The target is an HTH araC/xylS-type domain-containing protein from Actinomycetes.

Target sequence: MSPRHFTRVFTYEVGEAPGAYVERVRTEAARRQLEETDDTVVTIAARCGFGTSETMRRNFIRRVGVSPDQYRKTFA

Starting nanobody, numbered sequentially: QVQLQESGGGLVQAGGSLRLSCAASGRTFGIRIYGWFRKAPGKEREFVAAIVLFGGKTYYADSVKGRFAFSRDNAKNTVYLQMNSLKPEDTAVYYCVALVVDFLEDGSSEVYEYWGQGTQVTVSS

All structures and effects described here come from computational prediction, and real binding may differ.

With asparagine in place of Val97, in CDR3, the nanobody is predicted to bind worse. Valine packs against the target's Phe6, whereas the mutant cannot be placed with confidence. A polar amide is probably a poor partner for that aromatic ring.

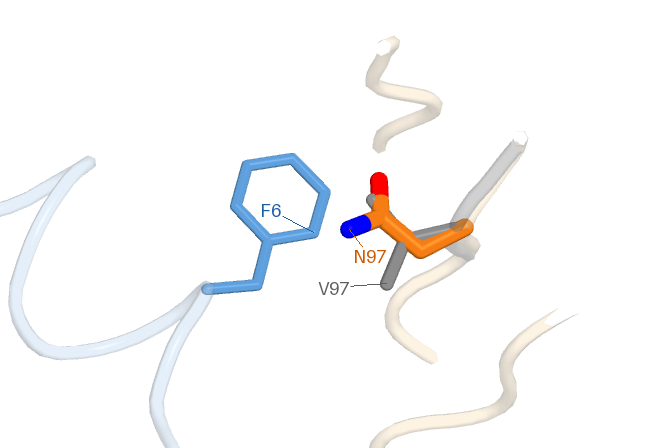
Asparagine replaces Val97 near target Phe6, with the old side chain gray, the new one orange and target residues blue. Dashes in these pictures mark polar contacts in a single prediction; the discussion ignores those that don't recur across predictions.

Leucine in place of Ser109, in CDR3, scores far below the parent. Serine hydrogen-bonds to the target's Glu23 through both side chain and backbone, and the mutant has no reliable pose. Leucine lacks the hydroxyl and may also be too bulky here.

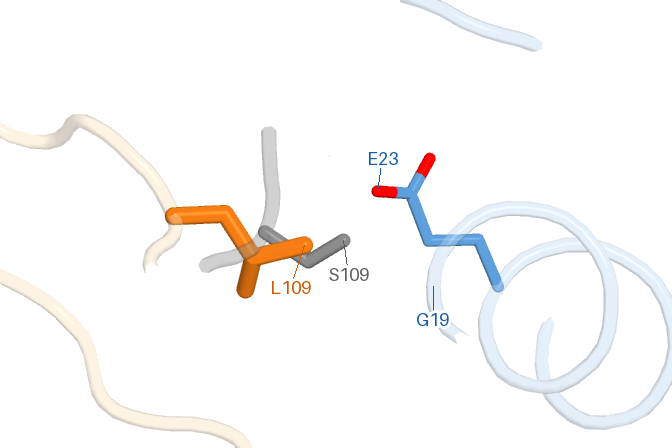
Leucine at 109, laid onto the parent's pose, with target Gly19 and Glu23.

Aspartate in place of Glu113, also in CDR3, reduces predicted binding. Glutamate hydrogen-bonds to the backbone of target His5, Phe6 and Thr7, and to the Thr7 side chain. These residues begin a helix, where exposed backbone NH groups welcome a carboxylate. Aspartate keeps the charge but gives no dependable pose, perhaps because it is one carbon shorter.

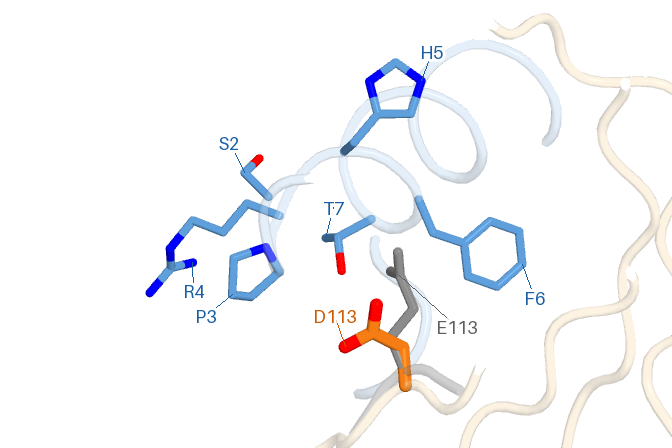
Aspartate at 113 with target Ser2 through Thr7.

Phenylalanine in place of Val52, in CDR2, together with isoleucine in place of Val101, in CDR3, is predicted to bind better. Position 52 trades target Phe10 for Val22 and Val25 while keeping Tyr21, and position 101 moves from target Val22 to Pro18 and Gly19. The binder's Phe103 also shifts toward Gly19 and Val22. Larger nonpolar side chains plausibly cover this helix more fully, though neither mutation is tested alone. This mutant becomes the parent.

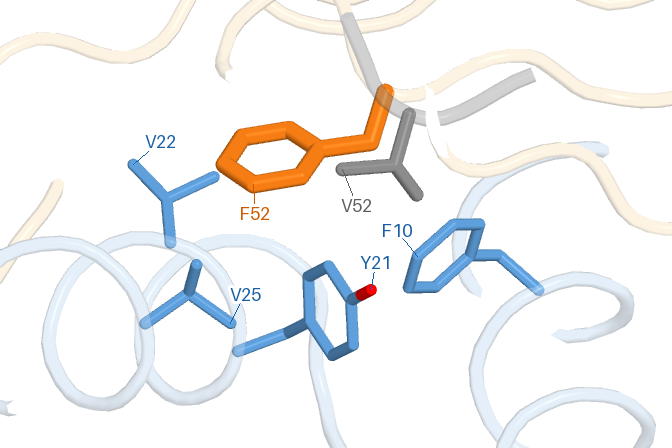
Phenylalanine at 52 with target Phe10, Tyr21, Val22 and Val25.

Glutamate in place of Phe103 and aspartate in place of Ser108, both in CDR3, are strongly disfavored by the calculation. Phe103 lies across target Gly19, Val22, Glu23 and Arg26, while Ser108 has no lasting contact. The mutant's pose is uncertain, but losing the ring and bringing negative charge near Glu23 are likely costs.

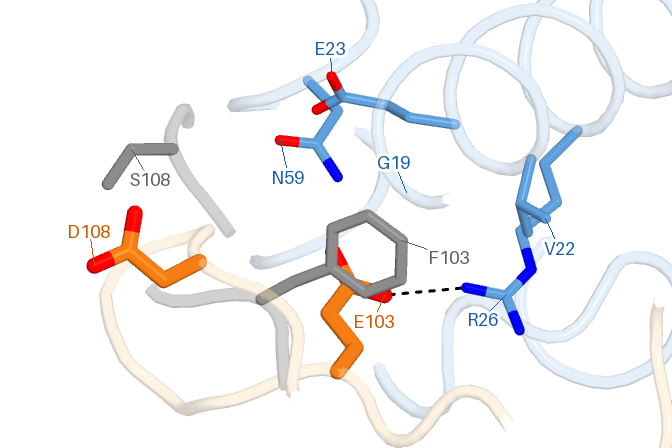
Glutamate at 103 and aspartate at 108 with target Gly19, Val22, Glu23, Arg26 and Asn59.

Aspartate in place of both Leu104 and Ser108 scores below the parent. Neither CDR3 position touches the target consistently, before or after. Elsewhere, the binder's Ala50 loses target Phe6, while its Trp115 gains that contact and its Glu113 adds a hydrogen bond. These small shifts do not explain the result.

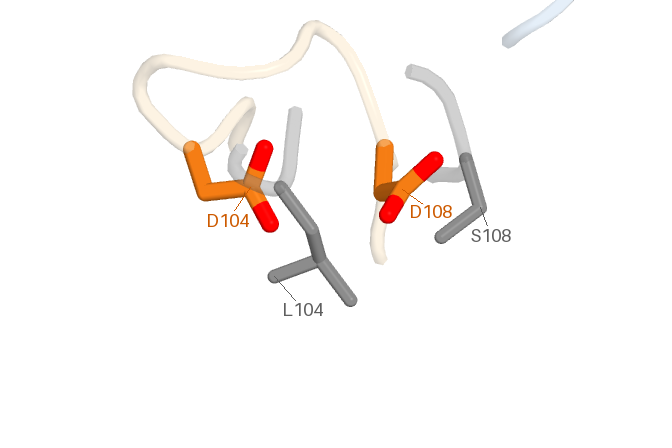
Aspartates at 104 and 108, with no target residue close enough to draw.

Predicted binding is improved by methionine in place of Tyr34 (CDR1), proline in place of Gly56 (CDR2) and aspartate in place of Ser108. Position 34 only grazes target Phe6 either way, the proline brushes target Val25, and position 108 stays out of contact. The binder's Phe54 moves from target Val25 and Ala29 to Gly49. Proline may stiffen CDR2, but the contacts single out no cause. All three mutations are carried forward, so Asp108 is at least tolerated in this setting.

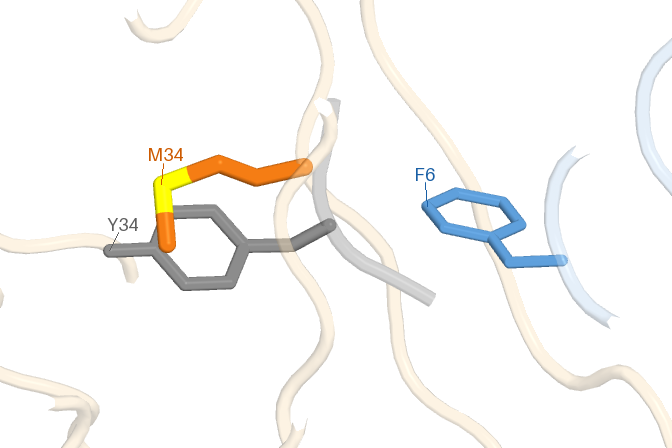
Methionine at 34 with target Phe6.

A mutant with phenylalanine in place of Tyr59 (CDR2), glycine in place of Glu105 and isoleucine in place of Gly107 (both CDR3) is predicted to bind worse. Phenylalanine still packs against target Val14 and Tyr21 but cannot make tyrosine's hydrogen bond to Tyr21. Positions 105 and 107 lose faint contacts with target Arg62, which instead forms a salt bridge with the binder's Asp106. The missing hydroxyl may matter, as may altered loop flexibility.

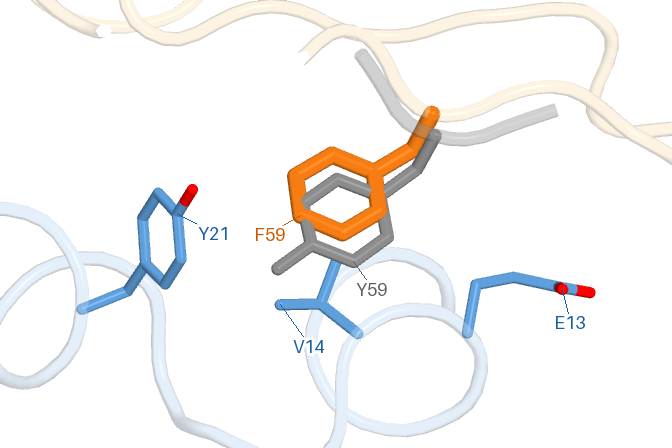
Phenylalanine at 59 with target Glu13, Val14 and Tyr21.

Tyrosine in place of Ile33, in CDR1, with aspartate in place of Phe54, in CDR2, scores far below the parent. Ile33 sits among target Phe6, Phe10, Pro18 and Val22, and Phe54 rests on Cys48 and Gly49. No trustworthy pose emerges. Tyrosine may overfill the hydrophobic hollow, and aspartate offers little to the uncharged patch under position 54.

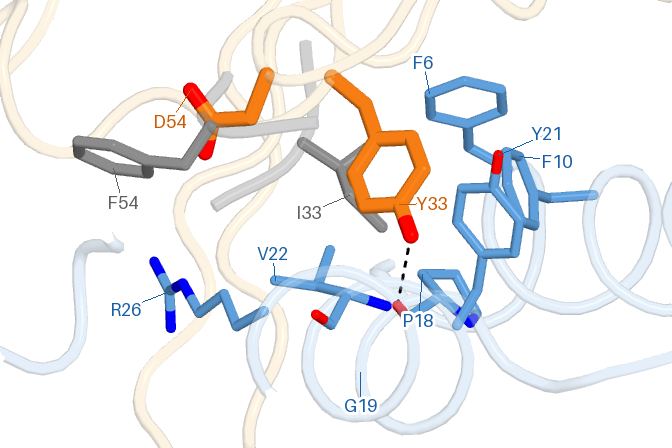
Tyrosine at 33 and aspartate at 54 with target Phe6, Phe10, Pro18, Gly19, Tyr21, Val22 and Arg26.

Proline in place of Leu99, in CDR3, is computed to be highly unfavorable. Leucine packs against target Phe6 and Pro18, and the model cannot settle on a pose without it. Proline probably fails to fill that nonpolar space and may also distort the base of the loop.

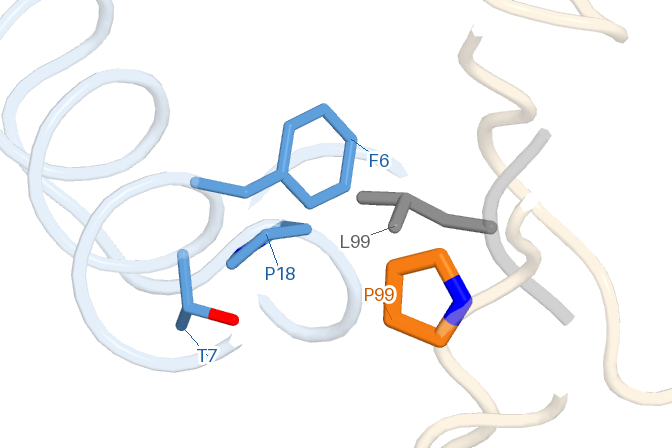
Proline at 99 with target Phe6, Thr7 and Pro18.

Combining asparagine in place of Arg32 (CDR1), alanine in place of Ile101 and threonine in place of Ser109 sharply reduces predicted binding. In the parent, Arg32 touches target Val22 and Ile101 covers Pro18 and Gly19, while Ser109 by now only skims Gly19. The mutant's placement is unresolved. Shortening positions 32 and 101 could remove useful packing, and threonine adds bulk at 109, but their shares cannot be separated.

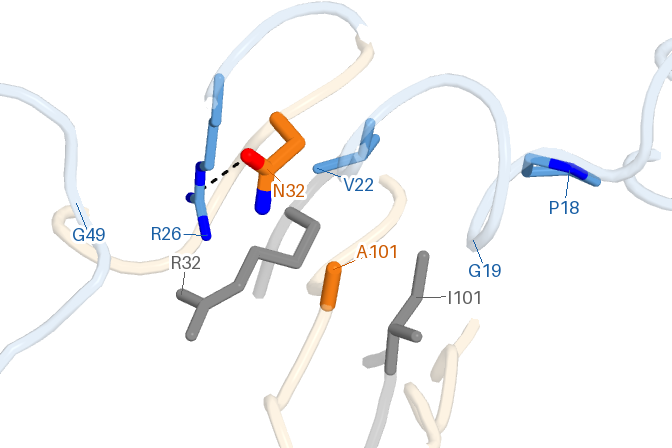
Asparagine at 32 and alanine at 101 with target Pro18, Gly19, Val22, Arg26 and Gly49.

With valine in place of both Ile33 and Phe52, the nanobody is predicted to bind much worse. Position 33 keeps target Phe6 and Phe10 but loses Pro18 and Val22. Position 52 gives up target Val22, Val25 and Arg26, returning to Phe10 and Tyr21. Both remain hydrophobic, which suggests that size matters as well as chemistry.

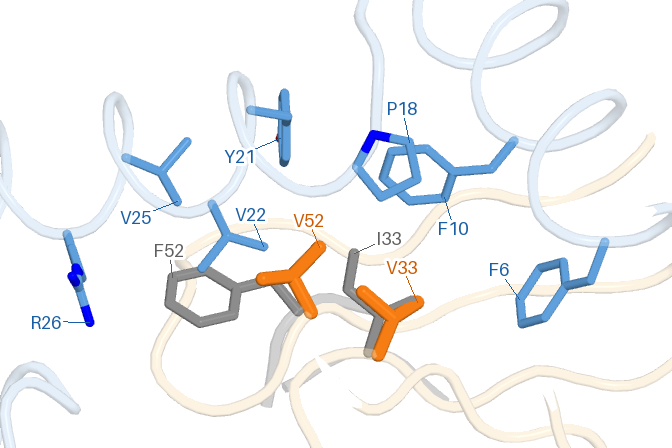
Valines at 33 and 52 with target Phe6, Phe10, Pro18, Tyr21, Val22, Val25 and Arg26.

The calculation strongly disfavors tyrosine in place of Met34, tyrosine in place of Phe52 and lysine in place of Leu99, made together. The mutant has no clear pose. Met34 makes only marginal contact, but lysine would put a charge where leucine meets target Phe6 and Pro18, which is probably costly. A hydroxyl at 52 might also fit poorly near target Val22 and Val25.

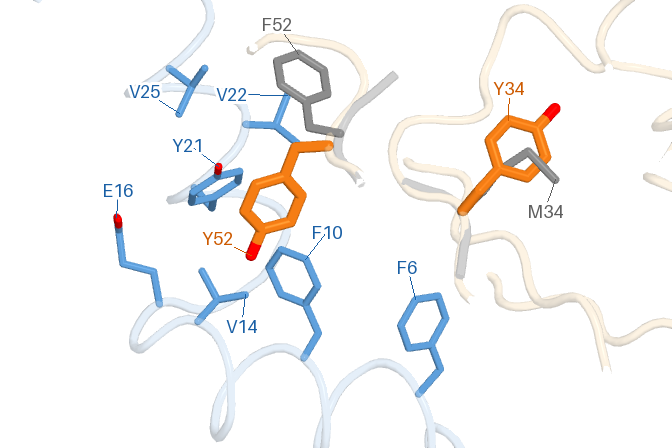
Tyrosines at 52 and 34, laid onto the parent's pose, with target Phe6, Phe10, Val14, Glu16, Tyr21, Val22 and Val25.

Glutamine in place of Arg32 scores above the parent. Both side chains pack against target Val22, but arginine also holds a positive charge close to target Arg26. Glutamine presumably relieves that repulsion while remaining long enough to keep the packing, which the shorter asparagine may not be. This mutant becomes the parent.

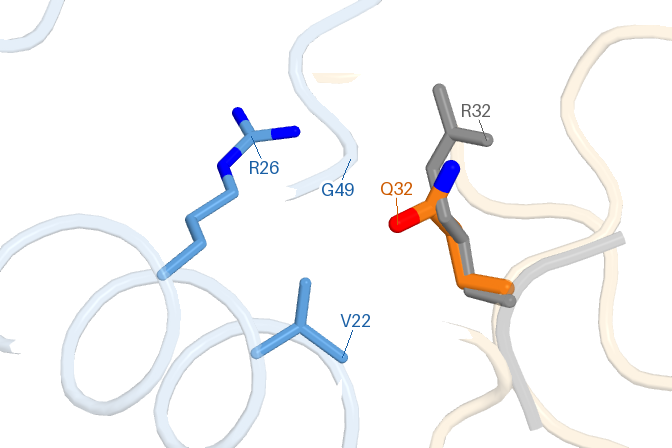
Glutamine at 32 with target Val22, Arg26 and Gly49.

Asparagine in place of Glu113 is computed to be unfavorable. The hydrogen bonds to target His5, Phe6 and Thr7 disappear, leaving only light contact with Ser2, Pro3 and Phe6. The binder's Ile33 and Ala50 also lose target Phe6. Together with the aspartate result, this suggests that glutamate's reach helps anchor the surrounding interface.

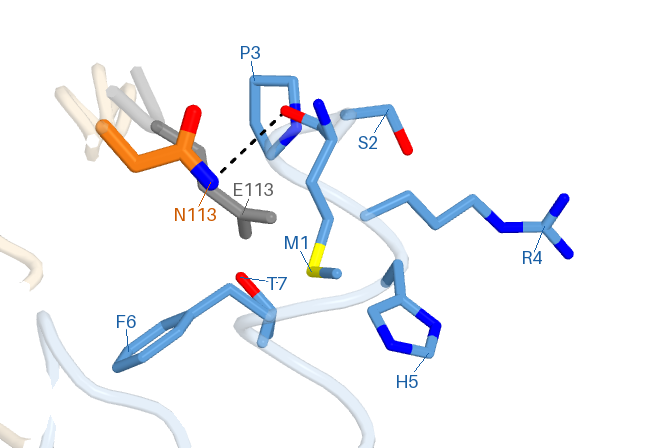
Asparagine at 113 with target Met1 through Thr7.

Glutamine in place of Ile101, paired with tyrosine in place of Phe103, is predicted to bind far worse. Gln101 hydrogen-bonds to target Glu23, Tyr103 to target Arg26 and Asn59, and the binder's Gln32 gains hydrogen bonds too. However, the two mutated positions give up their packing on target Pro18, Gly19 and Val22. New polar contacts must compete with water, and here they apparently do not repay the lost nonpolar contact.

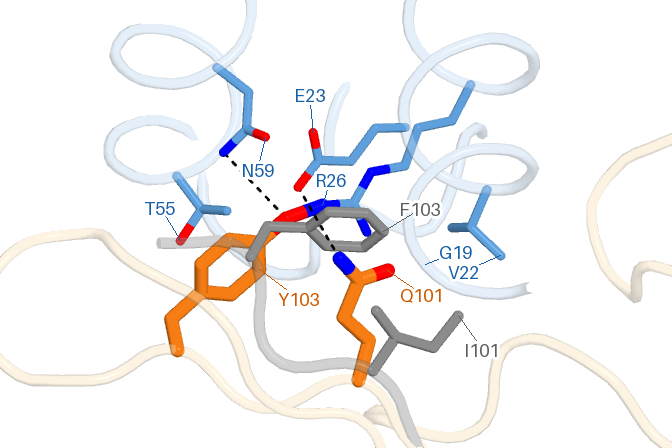
Tyrosine at 103 and glutamine at 101, with the parent laid onto the mutant's pose, beside target Gly19, Val22, Glu23, Arg26, Thr55 and Asn59.

The best design overall is the parent carrying Gln32, Met34, Phe52, Pro56, Ile101 and Asp108. It is predicted to bind far better than the starting nanobody, with a confidently modelled interface.

Final sequence: QVQLQESGGGLVQAGGSLRLSCAASGRTFGIQIMGWFRKAPGKEREFVAAIFLFGPKTYYADSVKGRFAFSRDNAKNTVYLQMNSLKPEDTAVYYCVALVIDFLEDGDSEVYEYWGQGTQVTVSS

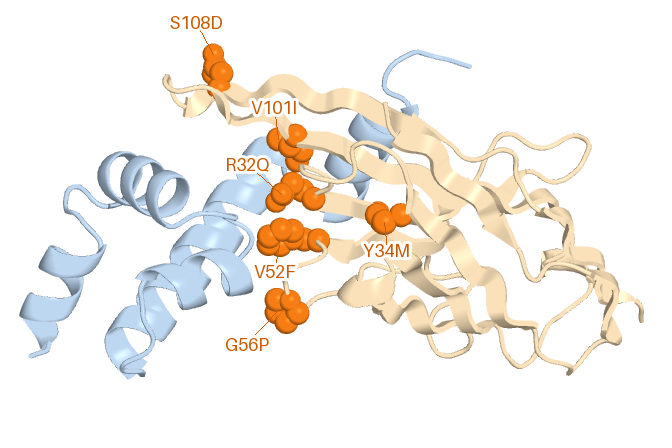
The whole final complex, with the target pale blue, the binder pale orange and side chains that differ from the start as orange spheres.

Against this target, the predictions favor close-fitting hydrophobic side chains over its Phe6, Phe10, Pro18 and Val22. The binder's Ile33, Val97 and Leu99 surround target Phe6, joined by Ala50 and framework Phe37, while Phe52, Ile101 and Phe103 cover the helix running from target Pro18 to Arg26. The favored polar residues are specific: glutamate at 113 to reach the helix start at target His5 through Thr7, neutral glutamine at 32 near target Arg26 and, less certainly, tyrosine at 59 to hydrogen-bond with target Tyr21.

The calculations argue against shrinking the hydrophobic core residues or making them polar, shortening the side chain at 113, putting proline at 99 or leucine at 109, and keeping a positive charge beside target Arg26. They also give little reason to trade nonpolar packing for extra hydrogen bonds.